# Minibinder recognition of a bacterial thiamine-binding protein domain-containing protein

The target is a thiamine-binding protein domain-containing protein from bacteria.

Target sequence: MNANVAIQVLPNVTDDAEVVRIVDEVLDYIKASGYKYYVGPSETSIEGDYEGLMEIVKQCQYIAVKAGCDKVYTYVKITYAPEEKILTIDEKVTKHHQN

Starting binder sequence: SMSRAQTRRLIELLRRDFPGAARPADVLEQGLEDDLEPGSEEAEASRRARRRALDFVLRNYADDPAMVRFLQ

The two are predicted to dock like this:
């Protein structure tokens, strides 16, 4: 199974330093997950098996809340191709038109 | 630094009691199973990934009684 996600975690806090700290905790989890990733200016791209990526999406939200926000807005773009037809992060990422 | 046996015990603890740490536990287990050339780029990347996984679990679960007992 092959999939990609692009995730943006937006903690609902007003202090910019807290936003950065909470997002860094989420990024630390993604970096510790064993999945190939790319940190962009607005979102982080992650590739792997679909079930593992959905677990990552779930945990990113739990981590943000545990790190100190009462609510988090999470935006996720998902490409799912059960037959592994998706171009990798290293190649070219046009999730909805790629295959 | 943890021995192979301690690392296996940590992996078992993480999978049993810390469902949010399943991915880091997989990274640690992969590191036990790797047969990489010492000093290679692959070995260095593996070491960094294991370090990030360990740091994450220790920082995020340091206050949990099961983790405290393990670290004693």
């Amino acid at each position: 199974m092959n999939a990609n996600v692009a995730i943006q975690v937006l903690p609902n806090v007003t202090d910019d330093a807290e936003v950065v700290r909470i997002v860094d905790e989420v990024l630390d989890y993604i970096k510790a997950s064993g999945y190939k990733y790319y940190v962009g200016p607005s979102e982080t791209s992650i590739e792997g098996d679909y079930e593992g990526l959905m677990e990552i999406v779930k945990q990113c939200q739990y981590i943000a809340v545990k790190a100190g926000c009462d609510k988090v807005y999470t935006y996720v773009k998902i490409t799912y191709a059960p037959e592994e037809k998706i171009l990798t992060i290293d190649e070219k990422v046009t999730k909805h038109h790629q295959n | 630094s943890m021995s192979r046996a301690q690392t296996r015990r940590l992996i078992e603890l993480l999978r049993r009691d810390f469902p949010g740490a399943a991915r880091p536990a997989d990274v640690l287990e992969q590191g036990l199973e790797d047969d990489l050339e010492p000093g290679s780029e692959e070995a260095e990347a593996s070491r960094r990934a294991r370090r990030r996984a360990l740091d994450f679990v220790l920082r995020n679960y340091a206050d949990d009684p099961a983790m405290v007992r393990f670290l004693q």

All structures and binding effects described here are computed predictions, not experimental measurements.

## Round 1: A53M/F56M

With A53M/F56M, the binder is predicted to underperform the starting design, which remains the incumbent. Two flexible methionines replace a methyl group and an aromatic ring in helix 3. Neither design can be placed reliably on the target, so contacts cannot explain the loss.

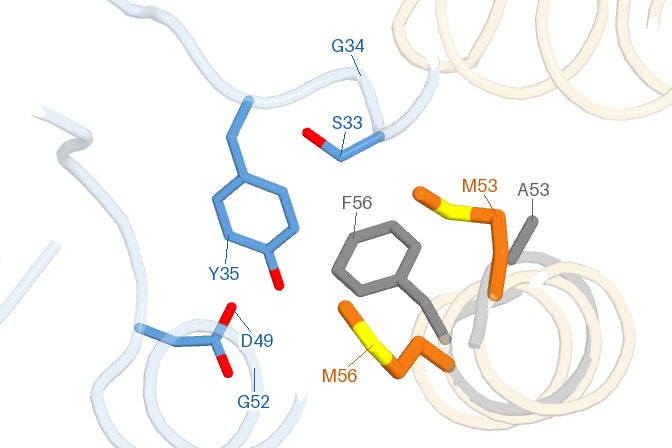
A53M/F56M near target S33, Y35 and D49, with the old binder laid onto the new pose, old side chains in gray, new ones in orange and target residues in blue. The close-ups each come from a single predicted structure, whose polar contacts are dashed; the description keeps to bonds found in a majority of the models.

## Round 2: R59A

The predicted binding outlook for R59A is negative. The change strips a long, positively charged side chain from helix 3. With the binding geometry uncertain before and after, no particular lost contact can be blamed.

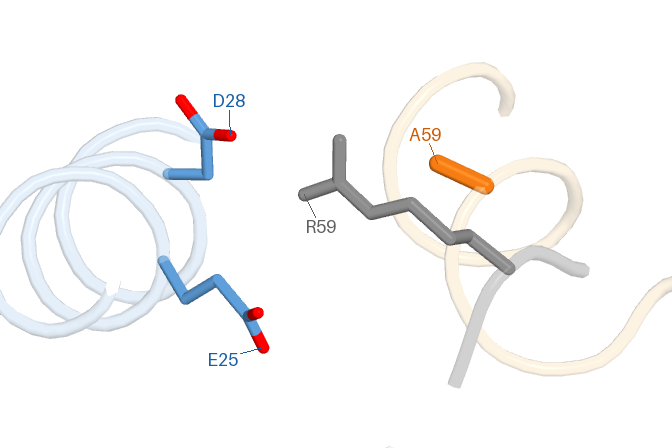
R59A with target E25 and D28.

## Round 3: R23L/R52K

R23L/R52K amounts to a predicted setback. Helix 2 trades a charge for a hydrophobic side chain, while helix 3 keeps its charge but loses a guanidinium group. The binder still has no dependable placement, and the two effects cannot be separated.

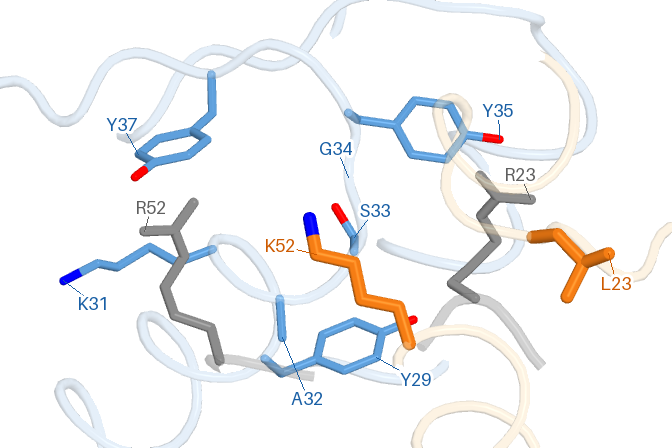
R23L/R52K with target Y29, K31, A32, Y35 and Y37.

## Round 4: R23L/R59Y

R23L/R59Y is expected to disfavor binding. Arginines in helices 2 and 3 give way to uncharged, more hydrophobic residues, but no trustworthy interface emerges to explain the result. The starting design stays the incumbent.

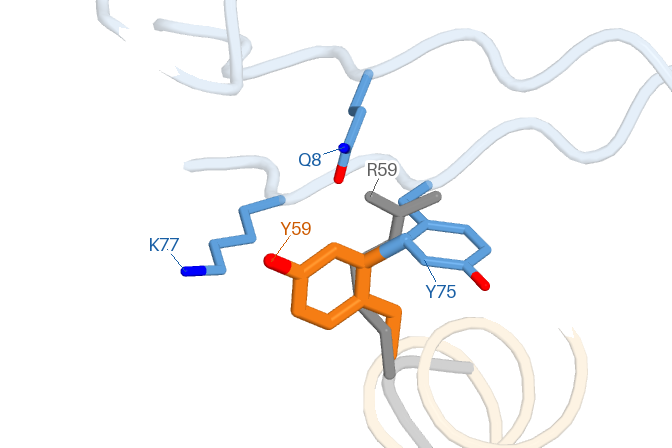
R59Y near target Q8, Y75 and K77, with the old binder laid onto the new pose.

## Round 5: F56W

With F56W, the binder is predicted to outperform the incumbent. The complex now has a defined arrangement, in which W56 on helix 3 rests against target D28, Y29 and A32.

These residues lie together on one target helix, where the small alanine leaves room beside the tyrosine. The broad indole of tryptophan plausibly covers this patch well enough to settle a binder that has little other support. F56W is carried forward.

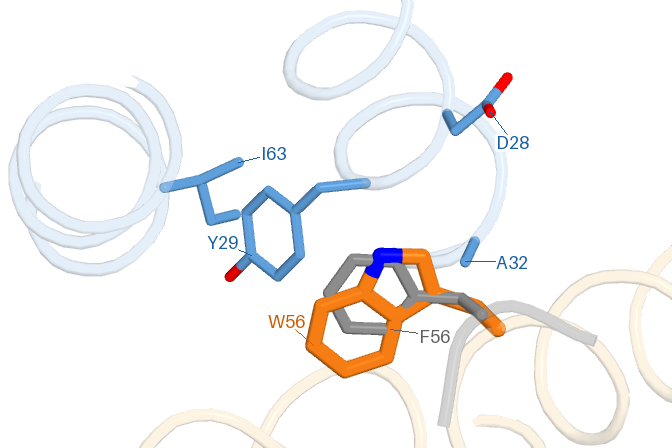
F56W with target D28, Y29, A32 and I63.

## Round 6: R23L/P24L

The computed binding outlook for R23L/P24L is strongly positive. In helix 2, binder R23 lies against target S33, Y35 and E55, whereas L23 meets E55 and the hydrophobic I56. Binder L24 keeps the proline's partners, target Y29 and A32, and binder R52 gains contact with that same alanine.

The leucines probably supply a better nonpolar surface, and removing proline may also regularize the helix. Neither change can take the credit alone, particularly as R23L appears in two earlier losing pairs. Both enter the incumbent.

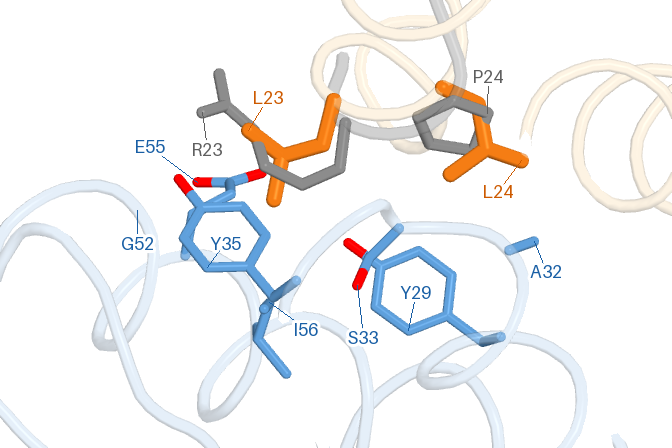
R23L/P24L with target Y29, A32, Y35, E55 and I56.

## Round 7: L23A/R52K

L23A/R52K is a large predicted setback. In the incumbent, L23 contacts target E55 and I56, while R52 lies along target K31 and A32 and hydrogen-bonds to target Y37. The variant has no reliable placement. Alanine lacks leucine's reach and lysine offers fewer hydrogen-bonding options than arginine, so either change could be responsible.

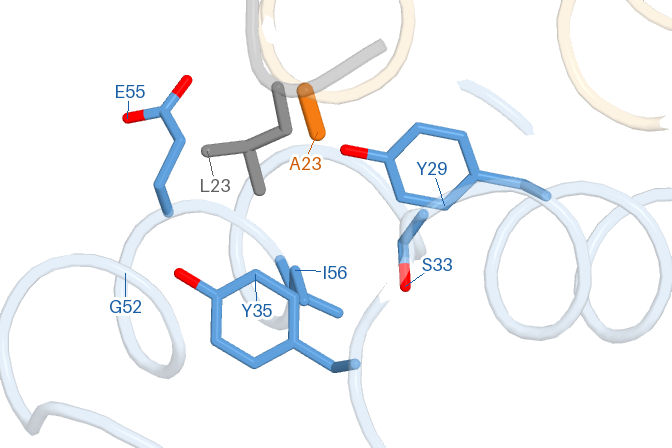
L23A with target Y29, Y35, E55 and I56.

## Round 8: L24F/W56M

Within the binding region, L24F/W56M is predicted to disfavor binding strongly. Binder L24 and W56 converge on target Y29 and A32, with W56 also reaching target D28 and I63. After the change, the binding geometry becomes uncertain. A rigid ring at binder position 24 may crowd the shared patch, or methionine at 56 may cover it poorly.

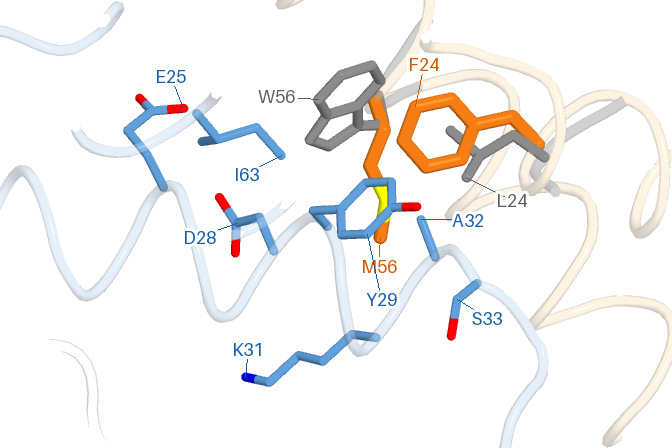
L24F/W56M laid onto the earlier design's pose, with target D28, Y29, A32 and I63.

## Round 9: A22R/A45E

With A22R/A45E, the modelled binder outperforms the incumbent. Neither alanine has a lasting contact with the target. The new R22 in helix 2 lies against target E55 and forms a salt bridge with it, while E45 in helix 3 still has no steady partner.

The charge pair next to binder L23 is the likelier source of the gain, although neither change is tested alone. Both are carried forward.

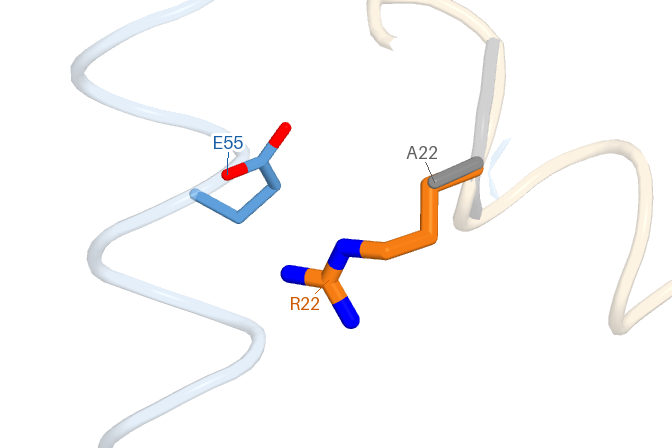
A22R with target E55.

## Round 10: V27E

The predicted binding outlook for V27E is negative. Binder V27 in helix 2 only grazes target A32, S33 and G34, whereas E27 sits against G34. This closer contact brings a carboxylate to the end of a target helix, where backbone carbonyls and the cost of shedding water may make it unwelcome. The valine stays.

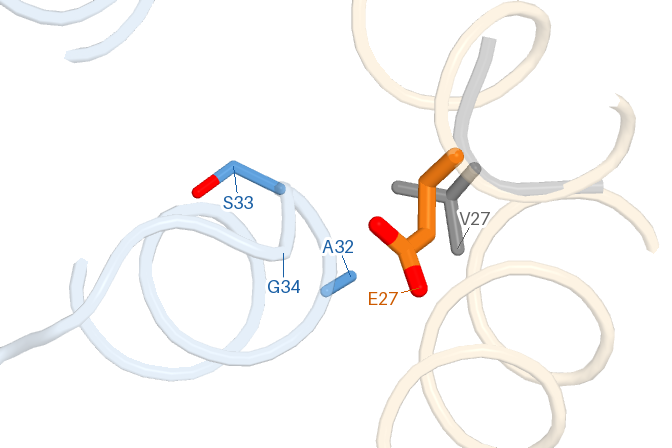
V27E with target A32, S33 and G34.

## Round 11: R22Q/L24A

R22Q/L24A comes out as a large computed setback. Binder Q22 loses the arginine's hold on target E55, and binder A24 gives up target Y29 and only brushes A32.

The neighbors shift as well. Binder R52 leaves target A32, and binder W56 leaves target I63. New contacts, from binder L23 to target S33 and a hydrogen bond from R52 to the target K31 backbone, evidently do not make up for losing both a charge pair and nonpolar bulk.

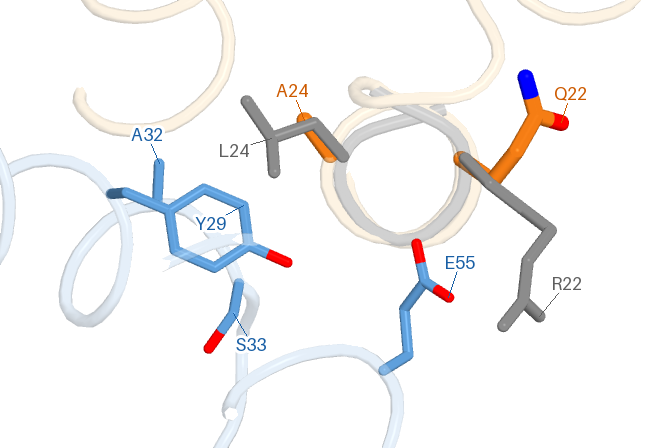
R22Q/L24A with target Y29, A32, S33 and E55.

## Round 12: R22F/A53G

R22F/A53G is expected to disfavor binding strongly, and the variant cannot be positioned with confidence. Phenylalanine cannot reproduce the salt bridge from binder R22 to target E55. Binder A53 makes only marginal contact with target A32, but glycine there could loosen helix 3. Either effect may contribute.

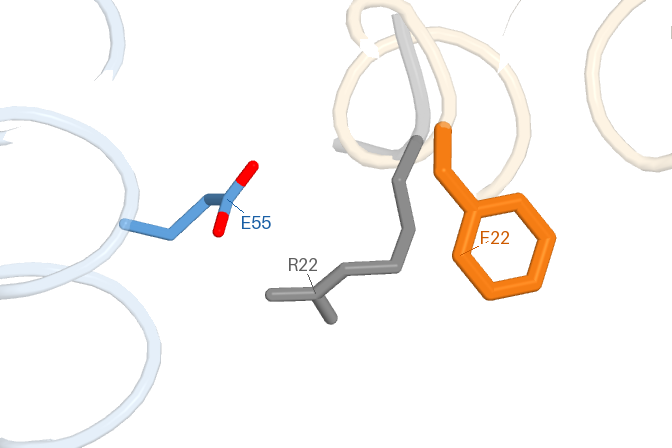
R22F laid onto the earlier design's pose, with target E55.

## Round 13: G20T/W56Y

With G20T/W56Y, the binder is predicted to fall far below the incumbent. In a binder loop, G20 skims target Y29 and Q59, and T20 makes firmer contact with Q59. Binder Y56 keeps target D28, Y29 and A32 but does not reach I63.

Binder L24 also loses target Y29, and binder R59 loses its salt bridge to target E25. This suggests a broader disturbance of the interface, which could come from the tyrosine or from replacing a flexible loop glycine.

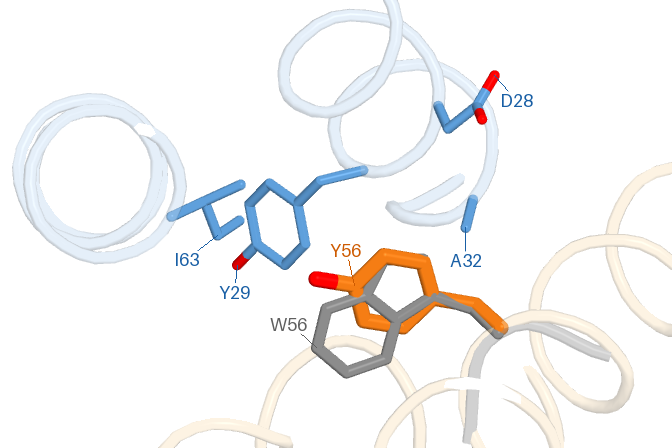
W56Y with target D28, Y29, A32 and I63, with the old binder laid onto the new pose.

## Round 14: L23F

The modelled binding outlook for L23F is strongly negative. Binder L23 fits among target Y35, E55 and I56, and this change alone leaves the complex without a dependable arrangement. Both side chains are hydrophobic, so shape is the likely issue: a site that suits branched leucine may not admit a larger, flat ring.

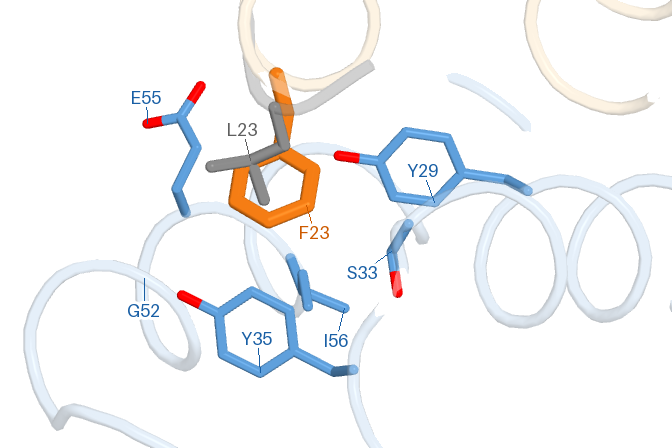
L23F with target Y29, Y35, E55 and I56.

## Round 15: L23K/R52A

L23K/R52A is a major predicted setback, with no reliable placement for the variant. Lysine might pair with target E55, but it also brings a charge to where binder L23 meets target Y35 and I56. Alanine removes the long side chain that binder R52 lays along target K31 and A32. How the cost divides between them is unknown.

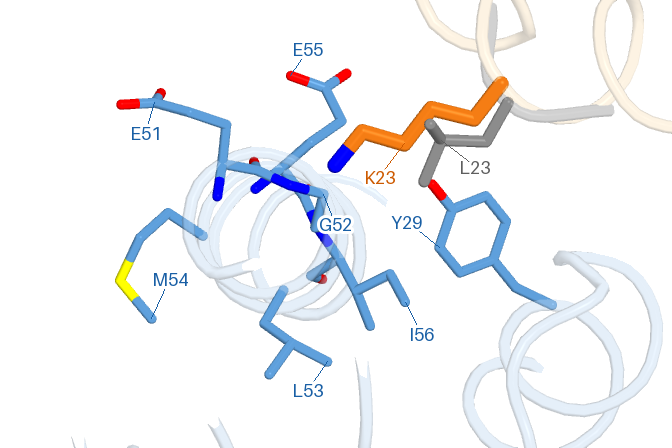
L23K laid onto the earlier design's pose, with target Y29, G52, E55 and I56.

## Round 16: R59H

R59H is predicted to have a roughly neutral influence on binding. Binder R59 forms salt bridges with target E25 and D28, whereas H59 has no persistent target contact.

These bridges apparently add little, as is common when water competes for charged groups. The loss with R59A in round 2 arises in a design with no settled interface and may have another cause. The incumbent keeps R59.

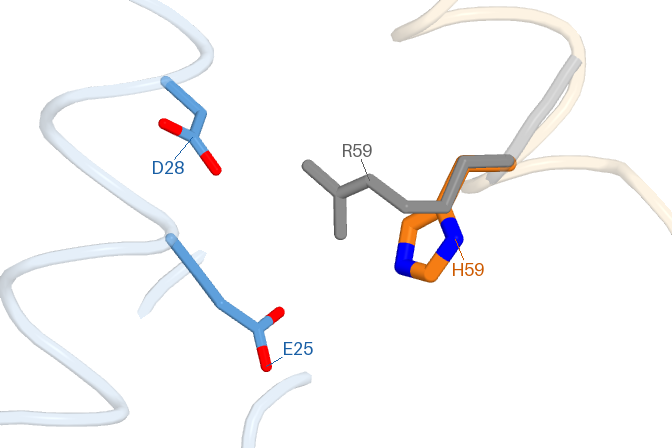
R59H with target E25 and D28.

## Round 17: L24H/W56Y

With L24H/W56Y, the binder is expected to underperform the incumbent. Binder H24 still meets target Y29 and A32, and binder Y56 keeps target D28, Y29 and A32 while missing I63. Binder R52 loses target K31, and binder R59 loses its bridge to target E25.

Both new side chains are more polar than those they replace, so they may cover much the same patch with less benefit from burial.

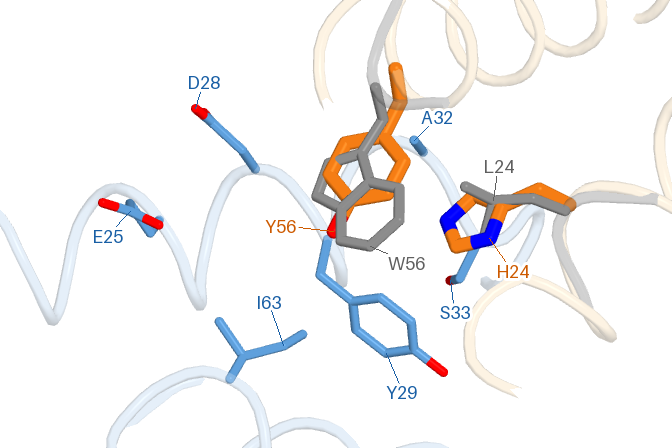
L24H/W56Y with target E25, D28, Y29, A32 and I63.

## Round 18: L24M/W56F

The predicted binding outlook for L24M/W56F is about neutral. Binder M24 keeps target Y29 and A32 and adds S33, which binder L23 now contacts too. Binder F56 holds target D28, Y29 and A32 without I63, and binder R59 loses its bridge to target E25.

Those two losses also occur in rounds 13 and 17, so they are unlikely to explain those setbacks by themselves. Keeping this patch nonpolar may matter more. Tryptophan, helpful in round 5, appears replaceable here, perhaps because methionine compensates. The incumbent is unchanged.

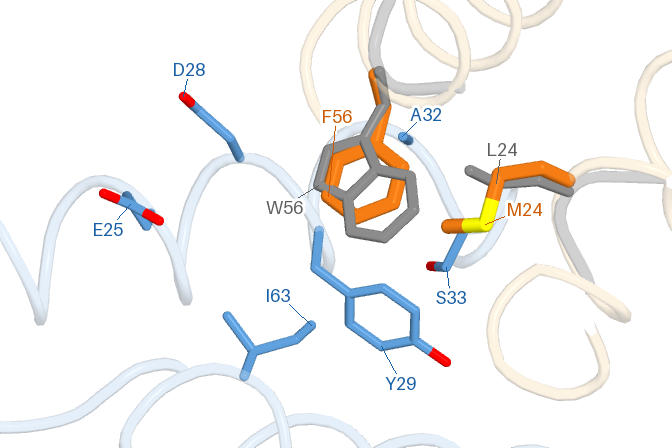
L24M/W56F with target D28, Y29, A32, S33 and I63.

## Round 19: A53E

A53E is a large predicted setback. Binder A53 in helix 3 only just reaches target A32, yet glutamate there leaves the binder without a credible placement. The position probably has little room, and a longer, charged side chain would either clash or be buried without a partner. The alanine stays.

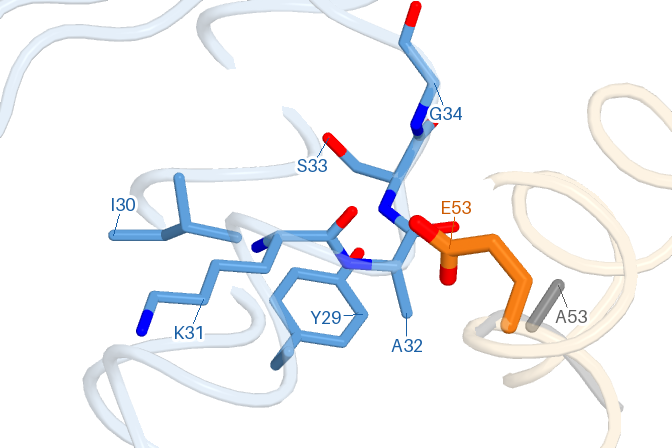
A53E laid onto the earlier design's pose, with target Y29, K31, A32 and S33.

## The resulting design

The best design overall is the incumbent from round 9, carrying A22R/R23L/P24L/A45E/F56W. It is predicted to bind far better than the starting design, and its interface is modelled with confidence.

Final binder sequence: SMSRAQTRRLIELLRRDFPGARLLADVLEQGLEDDLEPGSEEAEESRRARRRALDWVLRNYADDPAMVRFLQ

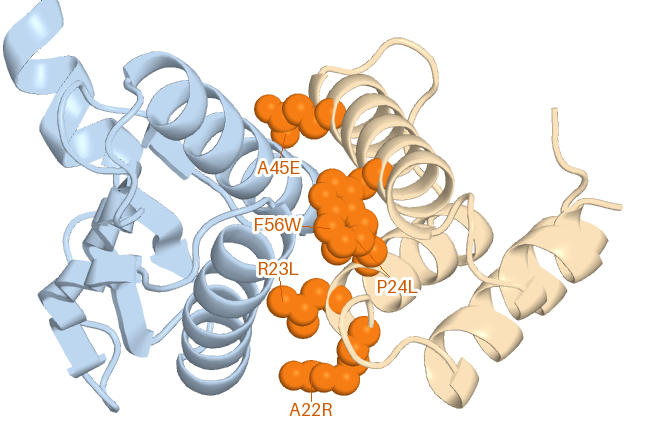
The whole final complex, with the target in pale blue, the binder in pale orange and side chains that differ from the start as orange spheres.

## What this target wants from a binder

The predictions favor nonpolar cover over target Y29 and A32, supplied jointly by binder positions 24 and 56. Leucine with tryptophan serves well, and methionine with phenylalanine does about equally. Variants with alanine, histidine or phenylalanine at 24, or methionine or tyrosine at 56, fare worse, although each carries a second change.

At binder position 23, they favor leucine against target Y35, E55 and I56. Phenylalanine alone is strongly disfavored, and alanine and lysine each appear in strongly disfavored pairs.

Around this center, the favored design places binder R22 in a salt bridge with target E55 and binder R52 along target K31 and A32, though the support for both comes from paired changes. The bridges from binder R59 to target E25 and D28 appear dispensable once the rest of the interface is in place.

Finally, the predictions argue against glutamate at binder positions 27 and especially 53, close to target A32. Valine and alanine make little contact there, but these small, uncharged side chains are the ones to keep.